Engineer: A tryptophan flanked by arginines on a helix stands out at this site on the target, a YCII-related domain-containing protein. The binder is an antibody Fv, numbered sequentially along each chain rather than by an antibody scheme.

Target: MKYVLYYQSAPDVLEKAPIHGPAHRAYWREFLKNGSLLMIGPFANPEEGAMGIFTTREAAEAFAKEDPFVLNGVVTNWLVREWCECVIPE

Starting design: VH: EVQLVESGGGLVQPGGSLRLSCAASGFTSSSVFVHWVRQAPGKGLEWLGEIIHFMFVTDYADSVKGRFTISADTSKNTAYLQMNSLRAEDTAVYYCARPQRLNNELTLAYWGQGTLVTVSS VL: DIQMTQSPSSLSASVGDRVTITCRASQDIDSDLAWYQQKPGKAPKLLIYSASSLQSGVPSRFSGSGSGTDFTLTISSLQPEDFATYYCQQYYSLRLTFGQGTKVEIK

In silico complex, binder last:
């Protein structure tokens, strides 16, 4: 069981994201270090949003609440979904 | 297969400008993710900065901040290092390098062979 | 920025010798340390990551130890191909920094 944090991009994400990118990188690095964040990245078109994969719901929600991208309006909304990942043998 | 190739080095006068390229191939990512590192003749390694294009990250060492700019062209899988207001102490071999993947382990597993920049009158 | 200081700056050794190189960080960097080997005219090659983990393809005579501020690279039995310059690098900070290097020369 994994927890997927989805971000909805602001209409001006391409202008705002570079301004807050360094702070956002330092922020998600801390969650990588403690092992709660497994994967993170935008969709290929960043105006479509981004997602991160977490080990717990609590970590995903804590991440979103203090993320510089959320605090500075780079993203306008977020939600967490439970993801039942499948493993294909071999 | 996995390969980084620097180009664009050469001789330039103090105060001049030069743009270096770092072409990447064989990586599975479609986005540009590299670090720039230089080495003056007979000296050690100096980190200059990084770009993680798809994450909107560009950062610089204090020694070059304001003079150097890192950018990318994702359609060509290429990063650029634009160097302005060049000084003699910028004479070095310039490498592009990267970690195997974007995680907490910022160890430079892949390196190009370098391109020489000489700044002299 | 985090300063990395290597010791010694150079050393002379014979094939078969045990070689020890140290690296000190200006602050606690946990185990976020890498070691590189560089031969003249070549790009650096990653040897050790996470202070003590051996990169794939690196001979087992190389080992790393330490945490916090004091780190060691050891070559248990120096081989002819090991004469090179060695660098430590911290990645505790996003602003990466290298030690000044240690040149290992033939005695």
């Amino acid at each position: 069981m994994k927890y997927v944090l989805y971000y909805q991009s602001a209409p001006d994400v391409l202008e705002k994201a570079p301004i807050h990118g360094p702070a956002h990188r330092a922020y998600w690095r801390e969650f990588l270090k403690n092992g709660s964040l497994l994967m993170i990245g935008p969709f290929a078109n960043p105006e479509e949003g981004a997602m991160g994969i977490f080990t717990t719901r609590e970590a995903a929600e804590a991440f979103a609440k203090e993320d510089p991208f959320v605090l500075n309006g780079v993203v306008t909304n977020w939600l967490v979904r439970e993801w039942c990942e499948c493993v294909i043998p071999e | 297969e996995v390969q980084l190739v620097e180009s664009g080095g050469g001789l330039v006068q103090p105060g001049g400008s030069l743009r270096l390229s770092c072409a990447a191939s064989g990586f599975t990512s479609s986005s540009v993710f590299v670090h720039w590192v230089r080495q003056a003749p007979g000296k050690g390694l100096e980190w200059l900065g990084e770009i993680i294009h798809f994450m909107f990250v560009t950062d610089y060492a204090d020694s070059v901040k304001g003079r150097f700019t890192i950018s990318a062209d994702t359609s060509k899988n290429t990063a650029y290092l634009q160097m302005n207001s060049l000084r003699a102490e910028d004479t070095a071999v310039y490498y592009c390098a990267r970690p195997q993947r974007l995680n907490n382990e910022l160890t430079l597993a892949y390196w190009g062979q370098g391109t020489l920049v000489t700044v002299s009158s | 920025d985090i300063q990395m200081t290597q010791s010694p700056s150079s050393l002379s050794a014979s094939v078969g010798d045990r070689v020890t190189i140290t690296c000190r960080a200006s602050q606690d960097i946990d185990s976020d340390l890498a070691w590189y080997q560089q031969k003249p005219g070549k790009a650096p090659k990653l040897l050790i990551y996470s202070a003590s983990s051996l990169q794939s393809g690196v001979p087992s005579r190389f080992s790393g130890s330490g945490s916090g501020t004091d780190f060691t690279l050891t070559i248990s039995s120096l081989q002819p191909e090991d004469f090179a310059t060695y660098y430590c690098q911290q990645y505790y900070s996003l602003r990466l920094t290298f030690g000044q290097g240690t040149k290992v020369e033939i005695k």

Analyst: That tryptophan is Trp28, with Arg25, Arg29 and Lys33 making its surroundings positively charged. All the structures and binding changes here are computed, and none is confirmed by measurement.

Engineer: What does the first step, light-chain Y92E in CDR-L3, do?

Analyst: It is predicted to boost binding and becomes the incumbent, the best design so far. Tyr92 makes backbone hydrogen bonds to the target's Arg29 and Lys33. Glu92 keeps them and adds a salt bridge to Lys33, the likely source of the gain.

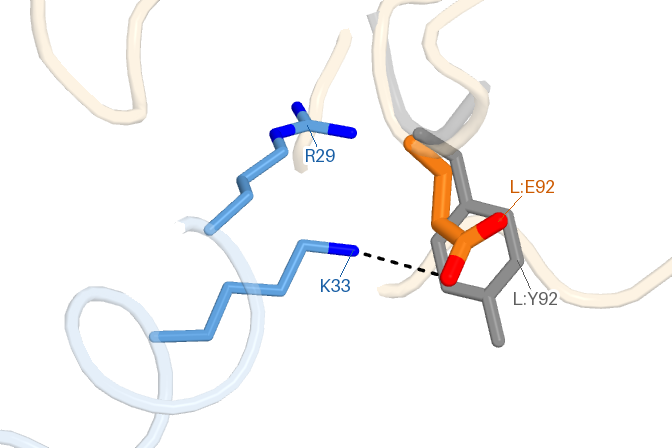
Light-chain Y92E beside target Arg29 and Lys33, with the old side chain gray, the new one orange and target residues blue. Only one of the repeated predictions is pictured each time, with dashes for its possible hydrogen bonds; the discussion ignores those that don't recur across predictions.

Engineer: And heavy-chain N103F, in CDR-H3?

Analyst: Predicted binding is reduced, so Asn103 stays. The asparagine only grazes target Leu32, whereas phenylalanine rests against both Leu32 and Trp28. However, heavy-chain Asn104 loses its backbone hydrogen bond to target Arg29 and its contact with Lys33, which may outweigh the added packing.

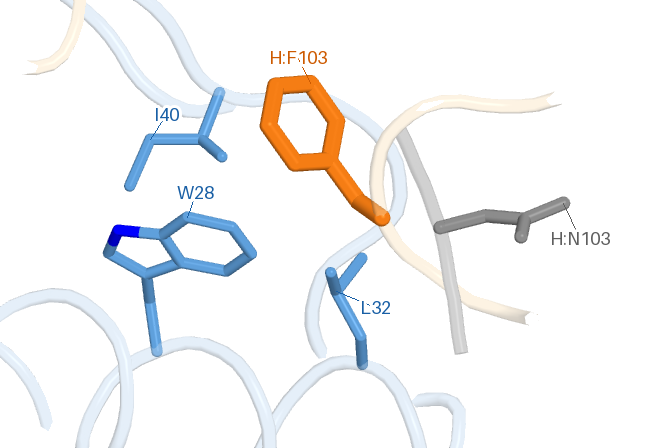
Heavy-chain N103F with target Trp28, Leu32 and Ile40.

Engineer: What about heavy-chain T58N with D59A, in CDR-H2?

Analyst: The pair is computed to be unfavorable and is dropped. Both original residues brush target Pro22, and neither replacement keeps a steady contact. The binder shifts: heavy-chain Glu105 gains a salt bridge to target Arg25, but heavy-chain Glu50, Met55 and Phe56 lose packing against Arg25, Trp28 and Leu14, respectively.

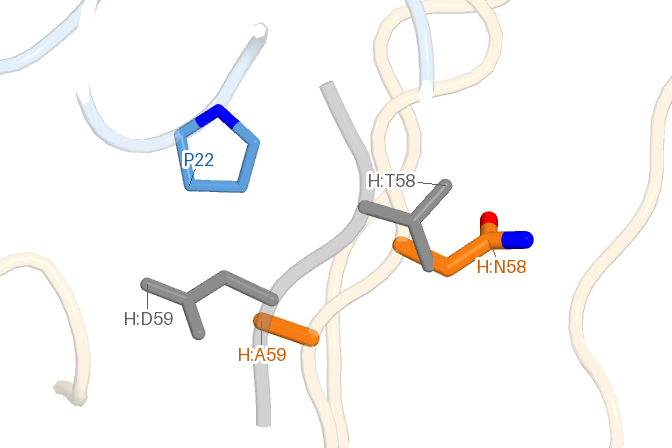
Heavy-chain T58N and D59A near target Pro22.

Engineer: Heavy-chain I52N and V57N, in the same loop?

Analyst: They are predicted to diminish binding sharply, so the incumbent stands. Both original residues lie against target Arg25, and Val57 also meets Gly21. The variant cannot be placed reliably. Arginine has a hydrocarbon stem, which polar asparagines may cover poorly.

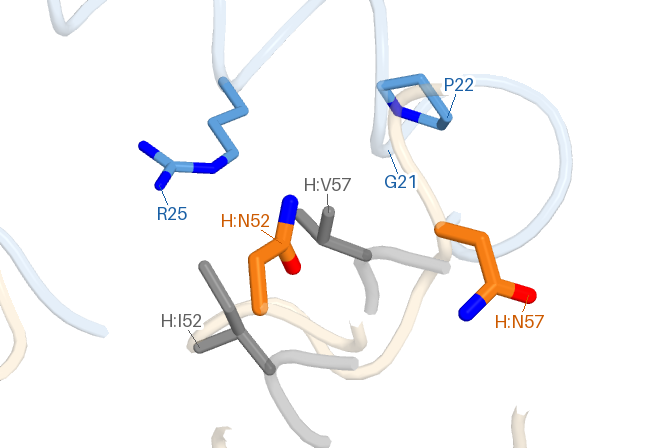
Heavy-chain V57N and I52N laid onto the earlier design's pose, with target Gly21, Pro22 and Arg25.

Engineer: How does heavy-chain E50D fare?

Analyst: It is predicted to bind more weakly, and Glu50 remains. Aspartate keeps the salt bridge to target Arg25 but not the packing against it. The pose moves, and although heavy-chain Phe56 picks up target Gly21, CDR-H2 loses contacts with Pro42, Trp28 and Leu14. The shorter acid may pull the loop out of place to reach its partner.

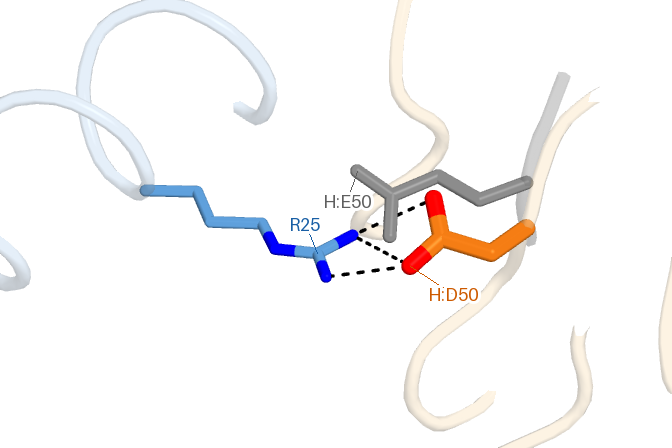
Heavy-chain E50D beside target Arg25.

Engineer: Take heavy-chain F54M and L106R with light-chain S93A.

Analyst: Predicted binding is greatly reduced, and none is kept. In the incumbent, Phe54 sits against target Pro42, Leu106 skims Arg25 and Arg29, and Ser93 skims Arg29. No dependable arrangement emerges for the variant. A new arginine could be repelled there, but its effect is not isolated.

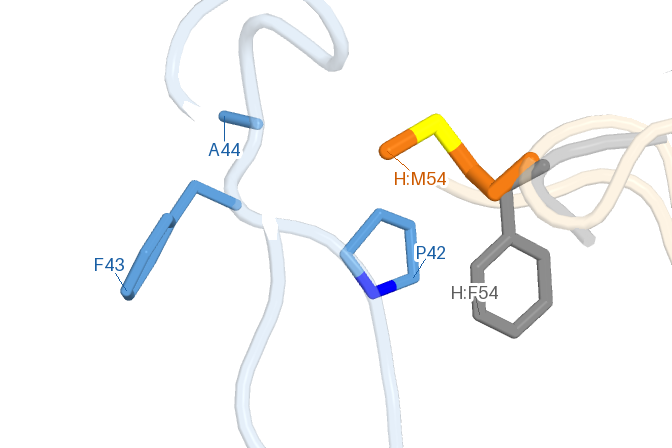
Heavy-chain F54M with target Pro42, Phe43 and Ala44.

Engineer: What happens with heavy-chain F54N and F56W plus light-chain E92K?

Analyst: This combination is computed to be favorable and becomes the incumbent. Phe56 contacts target Leu14, Ala17, Pro18 and Pro46. In a shifted pose, the larger Trp56 spreads over Ala17, Pro18, Gly21, Pro22, His24, Arg25, Trp28 and Phe69. Asn54 gives up target Pro42 and just reaches Pro46. Lys92 keeps the backbone bond to target Arg29 but now faces Lys33 with a like charge, while heavy-chain Glu105 gains a salt bridge to Arg25. The tryptophan's coverage plausibly offsets the losses, though the substitutions cannot be credited separately.

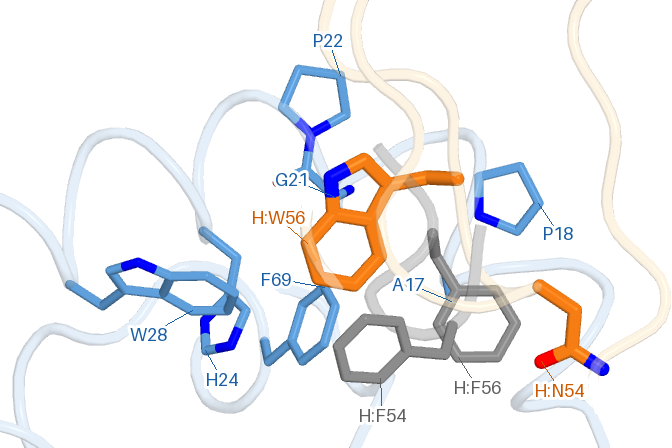
Heavy-chain F56W and F54N with target Ala17, Pro18, Gly21, Pro22, His24, Trp28 and Phe69.

Engineer: And heavy-chain F33I and V57A with light-chain L94F?

Analyst: The set is predicted to bind far more weakly and is discarded. Phe33, in CDR-H1, leans on target Trp28, Val57 grazes Pro22, and Leu94 lies along Arg25 and Ala26. The variant's position is too uncertain to read contacts from. Lost aromatic packing or crowding at the helix could each contribute.

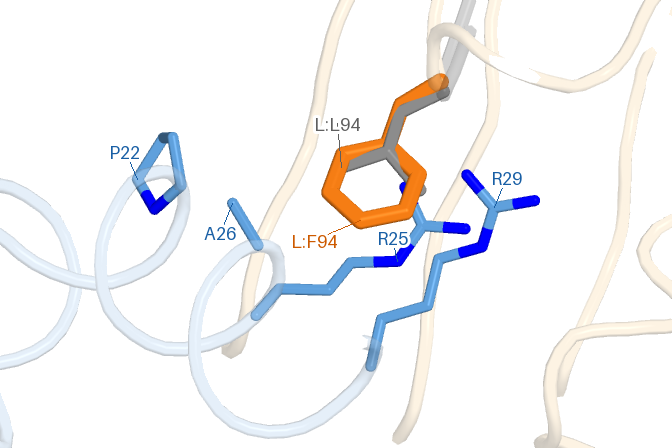
Light-chain L94F with target Pro22, Arg25, Ala26 and Arg29.

Engineer: What of heavy-chain F33Y and L106K with light-chain S93T?

Analyst: They are computed to be strongly unfavorable, leaving the incumbent in place. Phe33 meets target Trp28, Leu106 now rests on Arg29, and Ser93 lightly touches it. Again no trustworthy pose results. Both cationic replacements of Leu106 appear in such variants, which suggests repulsion, but each comes with other substitutions.

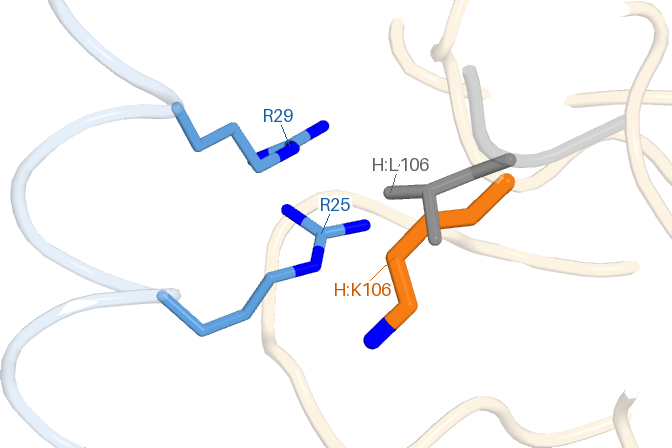
Heavy-chain L106K beside target Arg25 and Arg29.

Engineer: Heavy-chain A109V with light-chain Y91S?

Analyst: Predicted binding is improved, making this the incumbent. Neither alanine nor valine at 109 touches the target steadily, and Ser91 keeps Tyr91's backbone bond to target Arg29. The binder repositions: heavy-chain Met55 trades target Pro46 for Trp28 and Ile40, while Trp56 trades Gly21 and Pro22 for Pro42. The benefit seems indirect, perhaps from better seating against the target's strands.

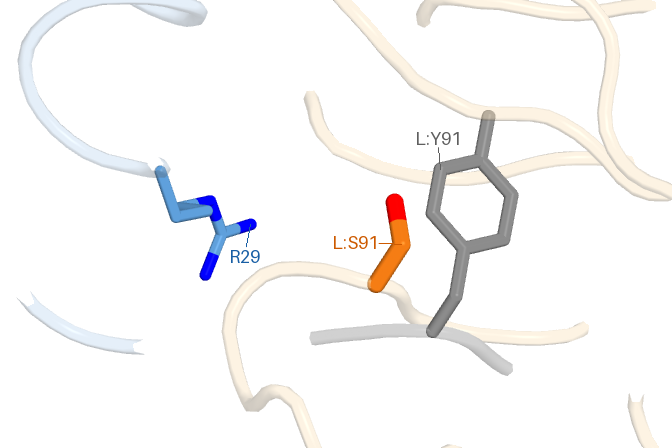
Light-chain Y91S beside target Arg29.

Engineer: What does light-chain S31N do in CDR-L1?

Analyst: It is predicted to diminish binding, so Ser31 stays. Neither residue holds a steady target contact, yet light-chain Asp30 loses its salt bridge to target Lys33, and heavy-chain Met55 leaves Trp28. Serine may help position the neighboring acid.

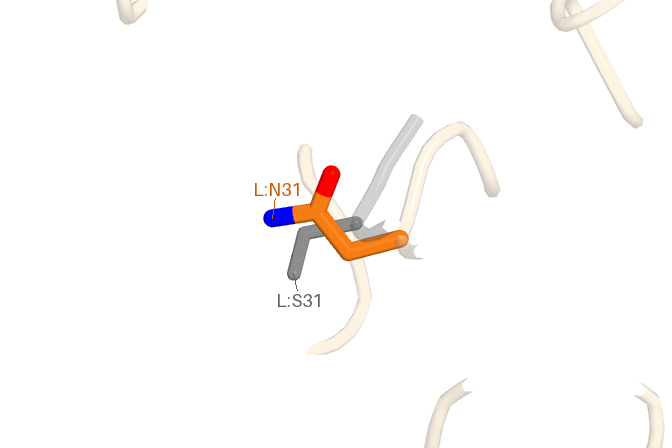
Light-chain S31N, with no target residue close enough to be drawn.

Engineer: And light-chain K92R?

Analyst: Predicted binding is essentially unchanged, and the incumbent keeps Lys92. Arginine preserves the backbone bond to target Arg29 and forms a salt bridge with Glu30, but its charge sits near Arg29 instead of Lys33. Heavy-chain Arg101 gains a hydrogen bond to target Leu38's backbone, while light-chain Asp30 loses Lys33. These changes appear to cancel.

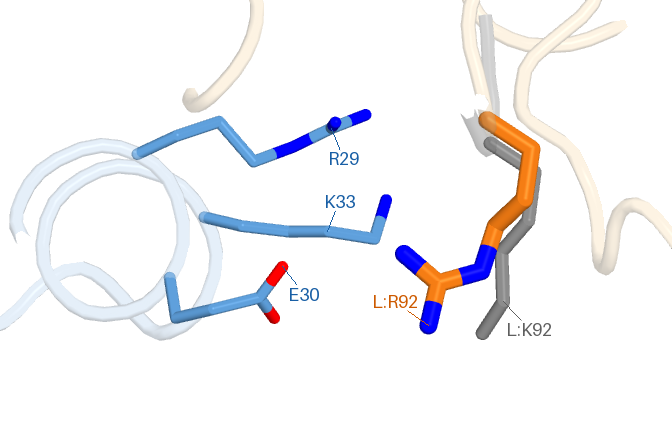
Light-chain K92R with target Arg29, Glu30 and Lys33.

Engineer: How about heavy-chain W56L?

Analyst: That variant is predicted to bind much more weakly, so Trp56 is retained. Tryptophan spans target Ala17, Pro18, Pro42, Pro46 and Phe69, whereas leucine reaches only Pro18. New contacts from heavy-chain Arg101 to target Leu38 and from Leu106 to Trp28 do not compensate. This patch seems to need a broad ring, not just a hydrophobic side chain.

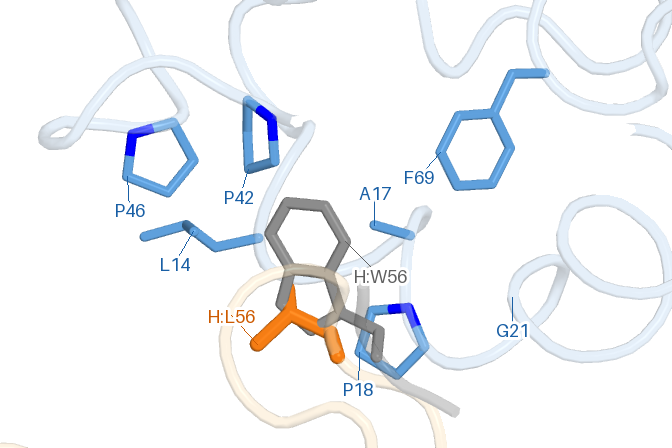
Heavy-chain W56L with target Leu14, Ala17, Pro18, Gly21, Pro42, Pro46 and Phe69.

Engineer: Heavy-chain E50W?

Analyst: It is computed to be highly unfavorable and is set aside. Glu50 forms a salt bridge with target Arg25, which bulky, neutral tryptophan cannot make, and the variant has no reliable placement. Together with E50D, this suggests that both charge and reach matter.

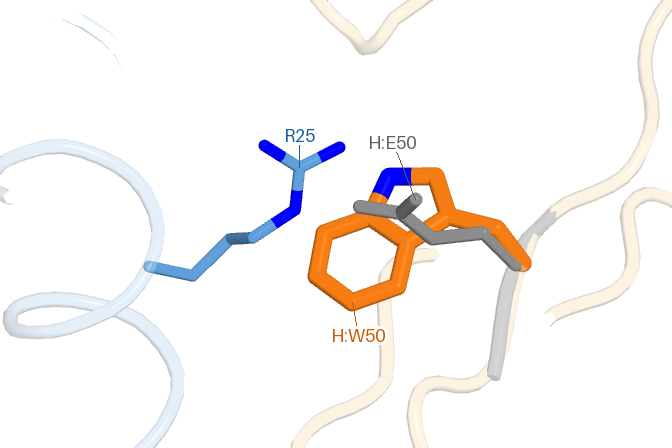
Heavy-chain E50W laid onto the earlier design's pose, beside target Arg25.

Engineer: What about heavy-chain T58I?

Analyst: Predicted binding is reduced, so Thr58 remains. Its light touch on target Pro22 disappears, while heavy-chain Glu105 gains a salt bridge to Lys33. Those contacts do not really explain the decline.

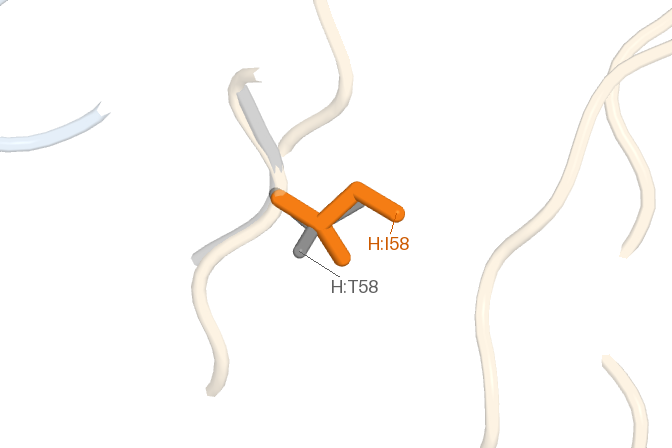
Heavy-chain T58I, with no target residue near enough to be drawn.

Engineer: And light-chain S91G with L94I?

Analyst: The pair is predicted to diminish binding greatly and is not kept. Gly91 preserves the backbone bond to target Arg29. Ile94 still meets Arg25 and Ala26 but lacks leucine's contact with Arg29. Heavy-chain Glu105 engages both arginines, while heavy-chain Arg101 loses its packing against target Leu32 and its hydrogen bonds to the Leu32 and Leu37 backbone. Glycine's flexibility or isoleucine's branching may unsettle the neighboring loops.

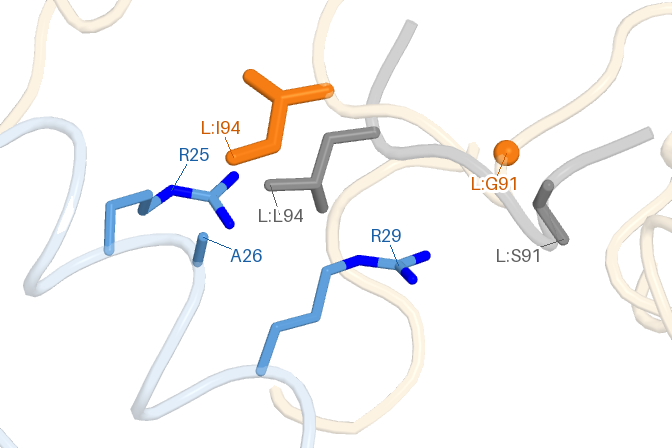
Light-chain L94I and S91G with target Arg25, Ala26 and Arg29.

Engineer: What follows from heavy-chain I52R and N104L with light-chain L94P?

Analyst: Predicted binding is sharply reduced, and the incumbent holds. Ile52 lies against target Arg25 and Trp28, Asn104 against Lys33, and Leu94 against Arg25, Ala26 and Arg29. The variant's pose is unresolved. Arginine might repel Arg25 and proline might distort CDR-L3, but neither effect is tested alone.

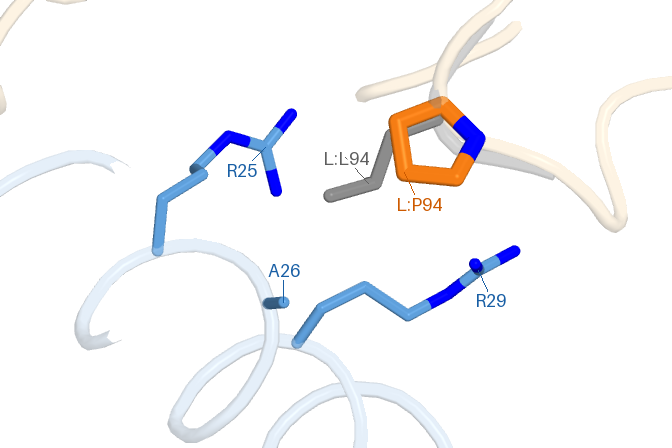
Light-chain L94P laid onto the earlier design's pose, with target Arg25, Ala26 and Arg29.

Engineer: Which design is best overall?

Analyst: The incumbent from the A109V and Y91S step. Relative to the start, it carries heavy-chain F54N, F56W and A109V and light-chain Y91S and Y92K. It is predicted to bind far more tightly, with a confidently modelled interface.

Final design: VH: EVQLVESGGGLVQPGGSLRLSCAASGFTSSSVFVHWVRQAPGKGLEWLGEIIHNMWVTDYADSVKGRFTISADTSKNTAYLQMNSLRAEDTAVYYCARPQRLNNELTLVYWGQGTLVTVSS VL: DIQMTQSPSSLSASVGDRVTITCRASQDIDSDLAWYQQKPGKAPKLLIYSASSLQSGVPSRFSGSGSGTDFTLTISSLQPEDFATYYCQQSKSLRLTFGQGTKVEIK

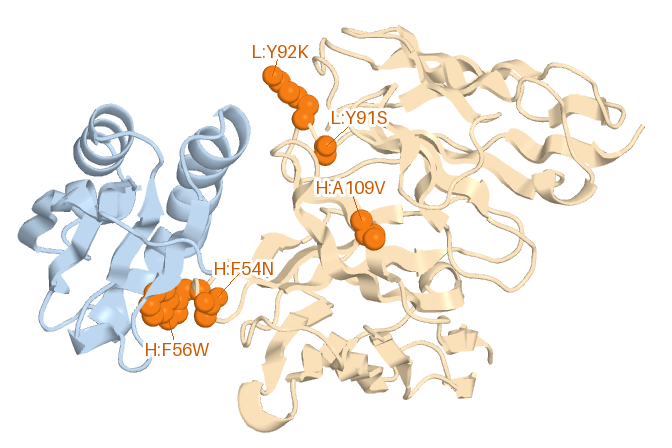
The final complex, with the target pale blue, the binder pale orange and side chains that differ from the start as orange spheres.

Engineer: So what does this target want from a binder?

Analyst: The predictions favor a broad aromatic, tryptophan, at heavy-chain 56, covering the target's patch of prolines, Ala17 and Phe69. They favor glutamate at heavy-chain 50 for target Arg25, with heavy-chain Ile52 and Met55 providing hydrophobic contact around Trp28.

In the favored pose, light-chain Leu94 lies along the helix, and light-chain Asp30 and Asp32 pair with target Lys33. Heavy-chain Arg101 bonds to the target's backbone at Leu32 and Leu37. Light-chain 91 and 92 hold target Arg29 through backbone hydrogen bonds that survive several side-chain changes.

The predictions argue against shortening or removing the acid at heavy-chain 50, putting leucine at 56, or assuming that peripheral residues such as light-chain Ser31 and heavy-chain Thr58 are free to change. More tentatively, since the evidence comes from combined substitutions, they disfavor polar or positive residues at heavy-chain 52, positive ones at heavy-chain 106, and replacing light-chain Leu94.